# Antibody Fv variants against regulator of ribonuclease activity B

The target is regulator of ribonuclease activity B from Psychromonas ingrahamii.

Target sequence (residues cited without a prefix): MEKALSLEELLAEYREETEEIVEAILEDGSNPDAVYMIEHHLSCTDFDVLEKAAIACFKKGYEVTDPEECELEDGSIILSFDVTVEMNLDEEAIMEDIEKLVVLAQSFSIDYDGWGTYPEE

Starting Fv (H: for heavy, L: for light, each chain numbered sequentially): VH: QVQLVQSGAEVKKPGASVKVSCKGSGYKSRRNIYHWVRQAPGQRLEWIGEINSYNRAVKYNQKFKGRVTLTVDISASTAYMELSSLRSEDTAVYYCARTAPYSQPIIKIWGQGTLVTVSS VL: DVVMTQSPLSLPVTPGEPASISCRSSQSLLDSEGYNFLNWYLQKPGQSPQLLIYGASKRASGVPDRFSGSGSGTDFTLKISRVEAEDVGVYYCMQLNRYSGTFGQGTKVEIK

In silico complex, binder last:
Amino acid sequence: MEKALSLEELLAEYREETEEIVEAILEDGSNPDAVYMIEHHLSCTDFDVLEKAAIACFKKGYEVTDPEECELEDGSIILSFDVTVEMNLDEEAIMEDIEKLVVLAQSFSIDYDGWGTYPEE
Amino acid sequence: QVQLVQSGAEVKKPGASVKVSCKGSGYKSRRNIYHWVRQAPGQRLEWIGEINSYNRAVKYNQKFKGRVTLTVDISASTAYMELSSLRSEDTAVYYCARTAPYSQPIIKIWGQGTLVTVSS
Amino acid sequence: DVVMTQSPLSLPVTPGEPASISCRSSQSLLDSEGYNFLNWYLQKPGQSPQLLIYGASKRASGVPDRFSGSGSGTDFTLKISRVEAEDVGVYYCMQLNRYSGTFGQGTKVEIK
């Protein structure tokens, strides 16, 4: 029997990751006052489910990329797309979006795979 | 503080396989994208592939497709590269690397390299 | 497949003089958000590669300001305003898009 993390435990892990990401990008000299393109990664194995999830994200006001096929290490295929948001590098605002997307991902039985961005001047 | 430590040098015969490990430390998050790059003696750096520890997605350089397998053990913060059907031209230093925690296209942290020698 | 071409492949430099390395990509490296997927690495003798420049023009942490990157799309340049002895080694440009990574041939910089 495999232990699953509660929503609260998942969000605690994502908060630690978010703190690390923000600290690292600023240590690398990124501008703390810039506008960033925040990219949240989502994936699943079922195209119809992914399409419905992407539409749901779009209806919540998010920008959504076209899905891509990705090969897994065992040779099977998953589908992925990104949810993108332009915003200041604000950890609490990022965590608000993470919570929304994790809850959405759970309701569609898809995976939230974390987030990233690019350094800005 | 942040580092990648690779397993030790290997000597293999043609036709064998090798599995190189790459253990990360100094990050709070255990999730990242691991890259593998090799350098044969006197040659350029050559990208082998990547594995995304978030979703276990892999991408391989077409040259190595069918011979290379990338895996991760997230709980151990360790990435692995296995190269099969070894030939003498596979003699090289094999590097693991990680992206910066914030950005996928920026390979930032490199391991010390692992020399693999393939000889009969 | 993306082909990365560097020139020159060998660059002997007098200490204190500038150096310039060109990198050309067979495909545009510019994405729709204006980011160039072009990085520069230095491999000093006997060492692992180290990141110098990312996004074509941004210096990595701890990289001296005598290093600068420029260019966009398919044509990129790394400049060293005044070469120092510690700058010797092989310089690589690298593209890393969503599909694959490719290094240039390398440019060996050495003090003459």

Every structure and every effect on binding described here comes from computation, with nothing measured at the bench.

## The light-chain rim

The first trial is L:K58R in CDR-L2, where the lysine only grazes target P119 and E121. Computed binding stays about level with the starting design, which remains the reference, meaning the best design so far. The arginine rests against P119, hydrogen bonds to its backbone and forms a salt bridge with E121. These contacts may be worth little because they lie at the target's C-terminus, where water probably competes for them.

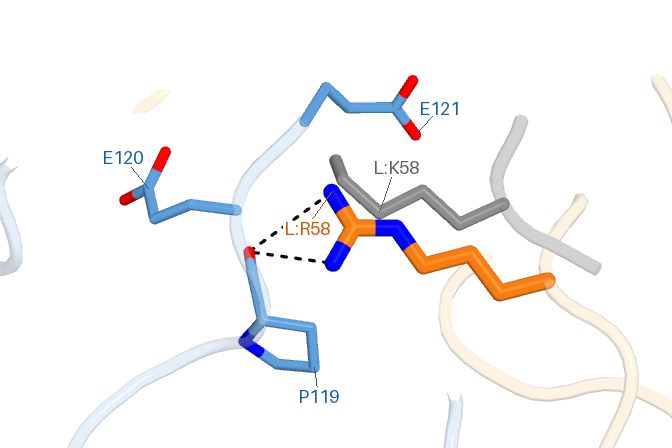
L:K58R beside target P119, E120 and E121, with the old side chain in gray, the new one in orange and target residues in blue. The close-ups each come from a single predicted structure, whose polar contacts are dashed; the text counts only contacts that most of the models share.

L:R98N replaces a CDR-L3 arginine that forms a salt bridge with E68. The modelled interaction is about as strong as before, and the reference stands. Asparagine lies against E68 and hydrogen bonds to it, so a neutral polar side chain seems to serve as well as a charged one.

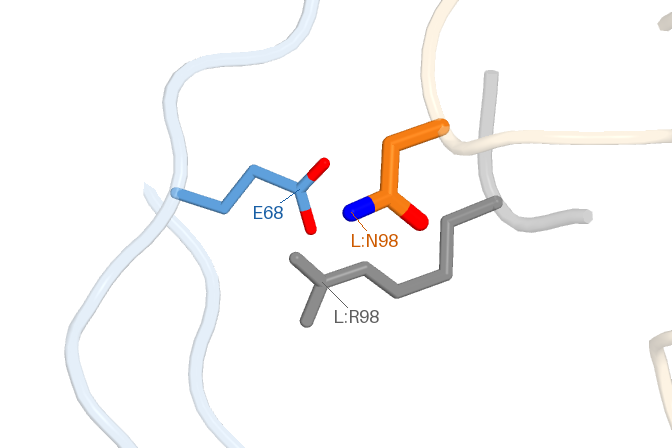
L:R98N next to target E68.

## CDR-H2 and the flanking loops

H:A57I changes a CDR-H2 alanine that makes only glancing contact with C70, E71 and L72 on a target strand. Computed binding goes up, and this variant becomes the reference. The isoleucine packs against C70 and I78. The likely reason for the gain is that its larger, branched side chain covers a hydrophobic patch that a methyl group can hardly reach.

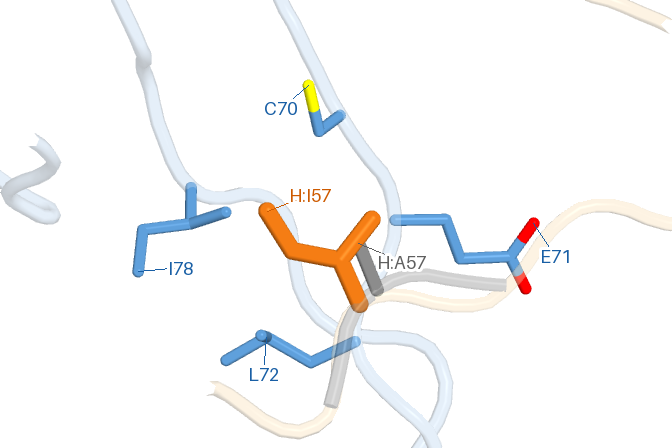
H:A57I among target C70, E71, L72 and I78.

L:K58R is tried on this new background, where the lysine contacts P119 and pairs with E121. By the model, the variant is about equally likely to bind, so lysine stays. The arginine now hydrogen bonds to the backbones of G29 and E120 and leans on E121, apparently trading one set of polar contacts for another of similar value.

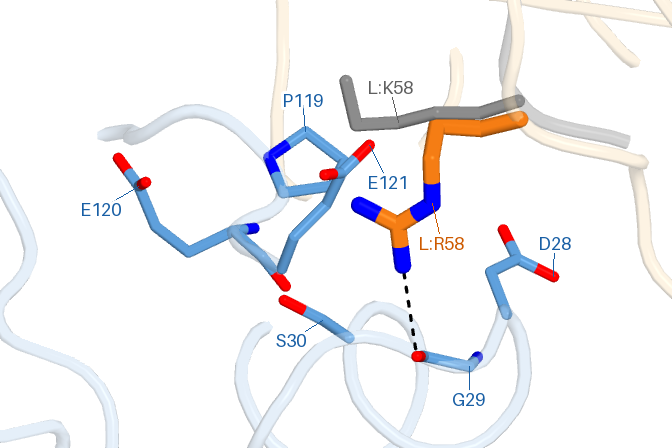
L:K58R with target D28 to S30 and P119 to E121.

Next is H:V58Y in CDR-H2. The valine lies along E71, L72 and E73, and its backbone hydrogen bonds to that of E71. The modelled interaction gets much weaker, and the mutation is dropped. Tyrosine keeps the backbone bond and still touches L72 and E73, but no longer packs against E71. H:I51 also loses E73, and H:S29 loses E17 and E20. The ring may be too bulky for this close strand pairing, shifting how the whole heavy chain sits.

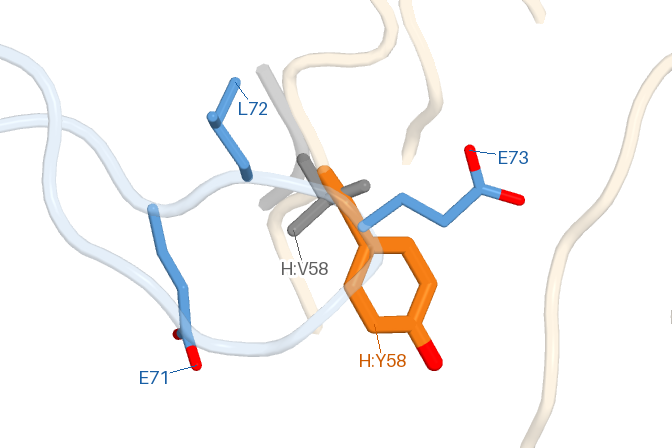
H:V58Y along target E71, L72 and E73.

In CDR-H1, H:R30T replaces an arginine that pairs with E13 on a target helix. Computed binding hardly moves, leaving the reference as it is. Threonine has no lasting contact with the target, but H:K28 gains a salt bridge to E23 and H:R31 settles against E17. Neighboring basic residues plausibly cover for the loss along this acidic helix.

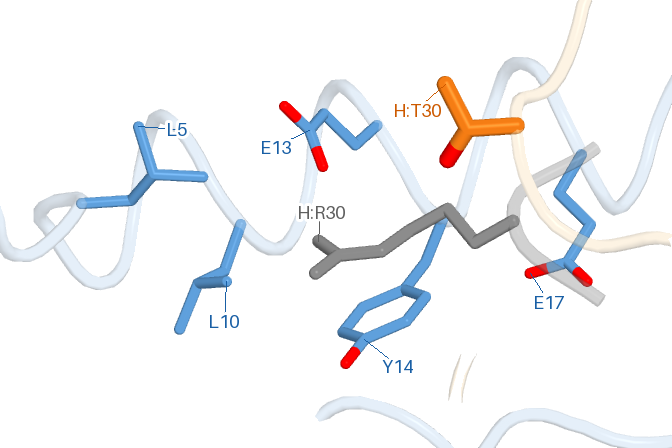
H:R30T with target residues including E13, Y14 and E17.

L:E33Y alters a CDR-L1 glutamate that sits close to another negative charge, target E86. The design is slightly more likely to bind, by the model, and takes over as the reference. The tyrosine packs against M37. Both the relief of charge repulsion and the new nonpolar contact could contribute, and this trial cannot separate them.

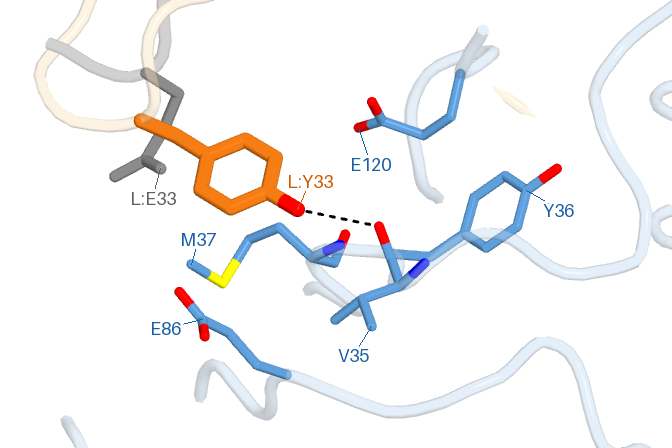
L:E33Y with target residues including M37 and E86.

Back in CDR-H2, H:R56K changes an arginine that engages E73 through packing, a salt bridge and a hydrogen bond between backbones. There is no appreciable change in the modelled interaction, and arginine is retained. Lysine reproduces these contacts, which suggests that the position has no special need for a guanidinium group.

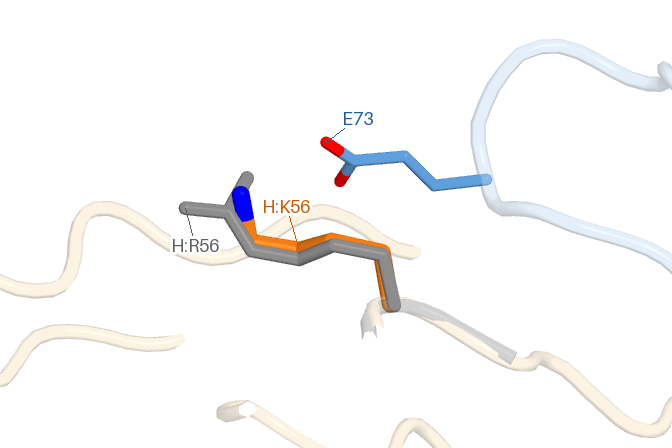
H:R56K beside target E73.

## Around the target's helix and C-terminal loop

L:K58R is now applied to the reference carrying H:A57I/L:E33Y, in which the lysine hydrogen bonds to the backbone of G29. Computed binding is essentially unchanged, and the mutation is not kept. Arginine bonds to the backbone of P119 instead. A residue whose partners shift this readily between models is probably not an anchor.

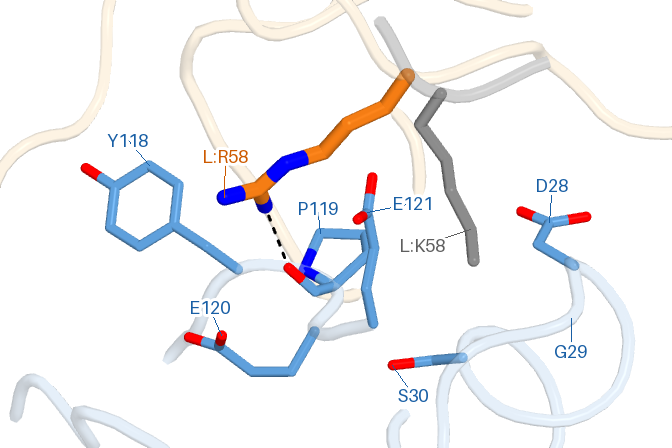
L:K58R with target D28 to S30 and Y118 to E121.

H:K108R exchanges a CDR-H3 lysine that forms a salt bridge with D28. Computed binding goes down, so the reference keeps its lysine. Arginine still pairs with D28, and that contact alone does not explain the drop. Elsewhere, H:P101 loses A24 and CDR-H1 rearranges its contacts with the helix. Accommodating the larger charged group may nudge these loops out of place.

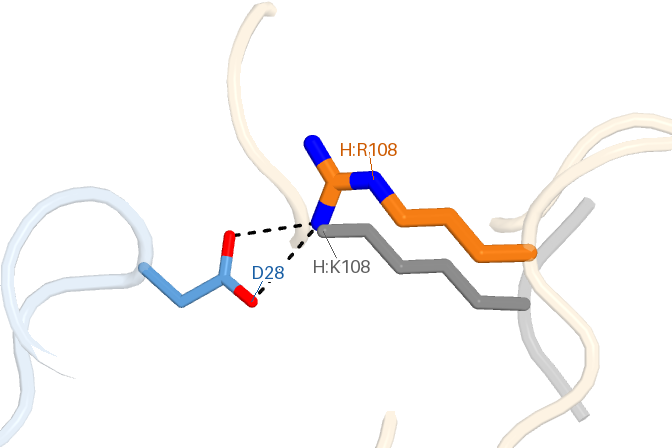
H:K108R next to target D28.

The next trial, H:S29F, concerns a CDR-H1 serine that touches E17 and hydrogen bonds through its backbone to E20. The modelled interaction gets slightly weaker, and serine stays. Phenylalanine finds no stable partner, and the backbone bonds to E20 from both this position and H:K28 disappear. A bulky ring seems to keep the loop from lying close to the helix.

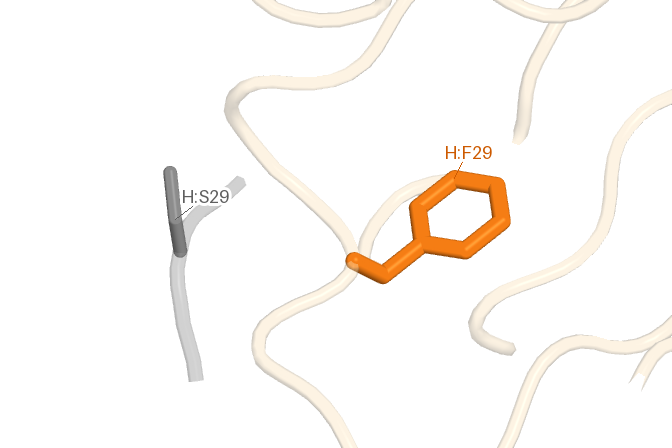
H:S29F, with the old binder laid onto the new pose and no target residue near enough to draw.

H:P105Y replaces a CDR-H3 proline that rests on target Y118. By the model, this design is more likely to bind, and it becomes the reference. The tyrosine packs against the same Y118, while H:P101 gains contact with I21. An aromatic ring probably offers Y118 a broader surface, although freeing the backbone from proline's constraint could also help the loop settle.

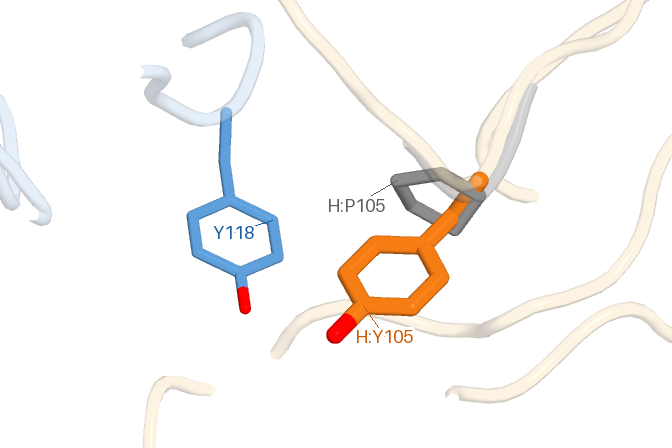
H:P105Y beside target Y118.

In the same loop, H:Y102I changes a tyrosine that nestles among A24, I25, D28 and P119, hydrogen bonds to D28 and pairs its backbone with that of T117. Computed binding holds about steady, and the reference is unchanged. Isoleucine contacts I25, Y36 and P119 without those hydrogen bonds. Hydrophobic filling may be the main requirement here, though accompanying shifts in CDR-H1 make that reading uncertain.

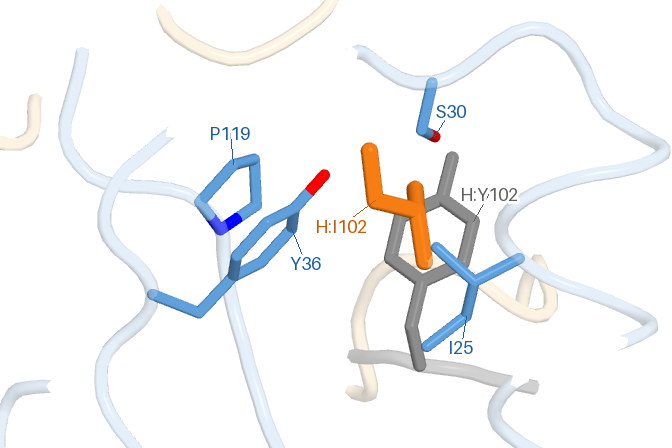
H:Y102I with target I25, S30, Y36 and P119, the old binder laid onto the new pose.

L:K58N shortens and neutralizes the CDR-L2 lysine, which in the current reference just brushes E120 and E121. The modelled interaction stays much the same, and the mutation is left behind. Asparagine makes only faint contact with E121. Together with the arginine trials, this suggests that neither length nor positive charge matters much here.

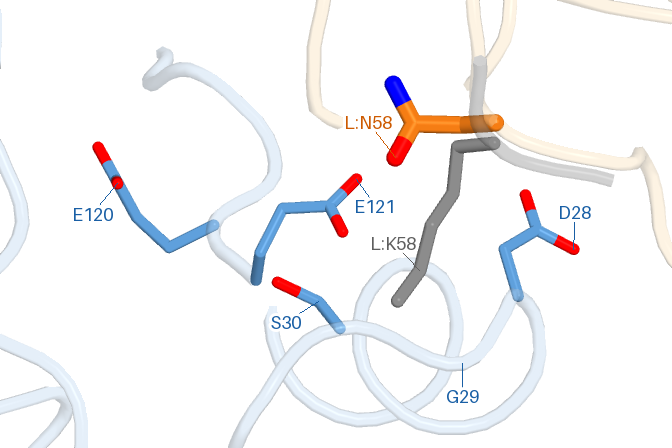
L:K58N with target D28 to S30, E120 and E121.

With H:S29Q, the residue replaced is again the CDR-H1 serine, which now hydrogen bonds to E17 as well as touching it and holding E20 through its backbone. The variant is about as likely to bind as the reference, by the model, and is not adopted. Glutamine gives up E17 but keeps the backbone bond to E20. That bond, which phenylalanine loses, may account for the difference between the two substitutions.

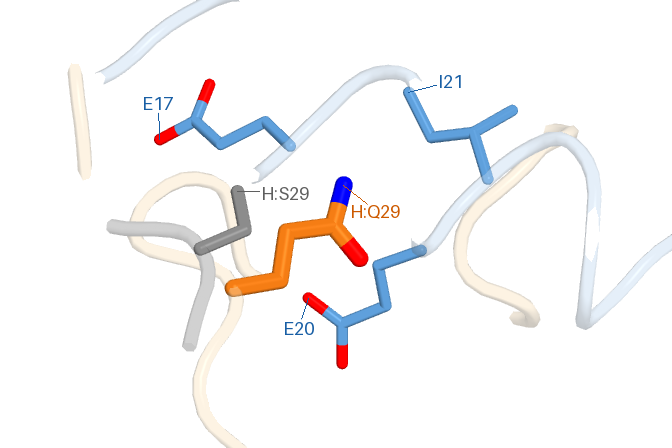
H:S29Q near target E17, E20 and I21.

## Contacts near the target's acidic side chains

H:Y54N swaps out a CDR-H2 tyrosine that lies against D113. Little happens to computed binding, so tyrosine remains. Asparagine keeps contact with D113 and adds a hydrogen bond to its backbone. The small polar group apparently makes up for whatever the ring provides.

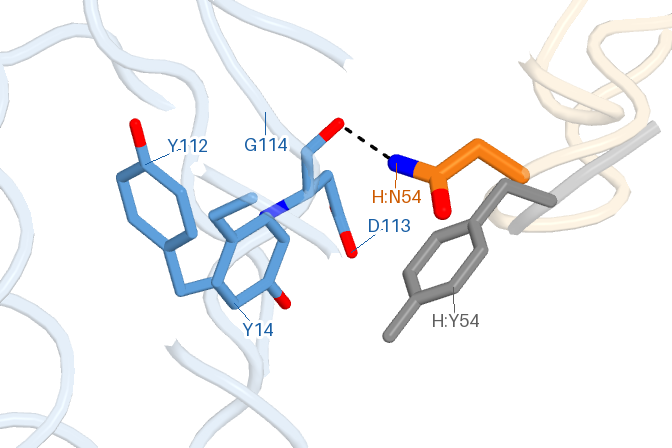
H:Y54N with target Y14, Y112, D113 and G114.

H:P101R changes a CDR-H3 proline seated on I21 and A24, a nonpolar stretch of the helix. Computed binding goes down slightly, and proline is kept. Arginine touches A24 and forms a salt bridge with E20, but contact with I21 is gone, as are the backbone bonds from H:K28 and H:S29 to E20. The new charge pair probably does not quite repay the interactions it displaces.

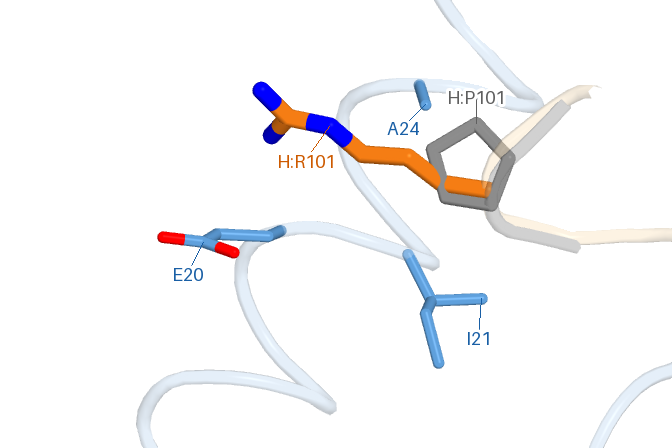
H:P101R beside target E20, I21 and A24.

L:R98E reverses the charge of the CDR-L3 arginine paired with E68. The modelled interaction is about as strong as in the reference, which stays in place. Glutamate has only marginal contact with E68, perhaps avoiding repulsion by facing the solvent. As with L:R98N, the salt bridge appears dispensable.

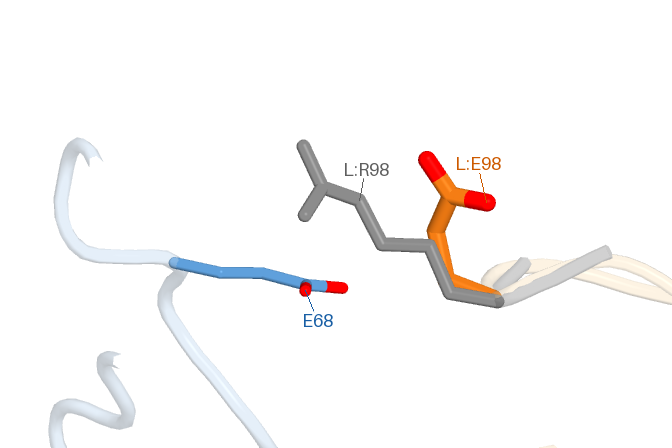
L:R98E near target E68.

## The interface as a whole

The best design overall carries H:A57I/H:P105Y/L:E33Y. Its modelled interaction is much stronger than that of the starting design, and its interface is predicted with confidence.

Its sequence: VH: QVQLVQSGAEVKKPGASVKVSCKGSGYKSRRNIYHWVRQAPGQRLEWIGEINSYNRIVKYNQKFKGRVTLTVDISASTAYMELSSLRSEDTAVYYCARTAPYSQYIIKIWGQGTLVTVSS VL: DVVMTQSPLSLPVTPGEPASISCRSSQSLLDSYGYNFLNWYLQKPGQSPQLLIYGASKRASGVPDRFSGSGSGTDFTLKISRVEAEDVGVYYCMQLNRYSGTFGQGTKVEIK

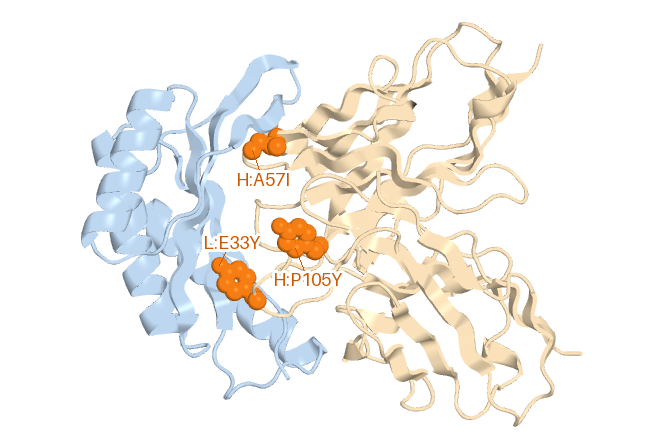
The final complex, with the target in pale blue, the binder in pale orange and the side chains that differ from the start as orange spheres.

Although this site is rich in acidic residues, the predictions favor well-fitted contact with the nonpolar patches between them. CDR-H2 pairs its backbone with E71 and E73 through H:V58 and H:R56. Here the model prefers a branched hydrophobic side chain at H:57 to reach C70 and I78, and compact valine over tyrosine at H:58. Either arginine or lysine serves at H:56.

CDR-H3 spans the helix and the C-terminal loop. The predictions favor proline at H:101 against I21 and A24, a sizeable hydrophobic residue such as tyrosine or isoleucine at H:102, tyrosine at H:105 against Y118, and lysine at H:108 opposite D28. In the light chain, tyrosine at L:33 is slightly preferred to an acid near E86. L:Y35 and L:F37 also contact Y118, and L:Y54 contacts P119, though no trial tests them.

The changes to avoid, by the model, are above all a bulky ring at H:58, then arginine at H:108, and more mildly phenylalanine at H:29 or arginine at H:101. Positions H:30, H:54, L:58 and L:98 accept the substitutions tried, so an extra salt bridge or hydrogen bond there is no reason by itself to expect stronger binding.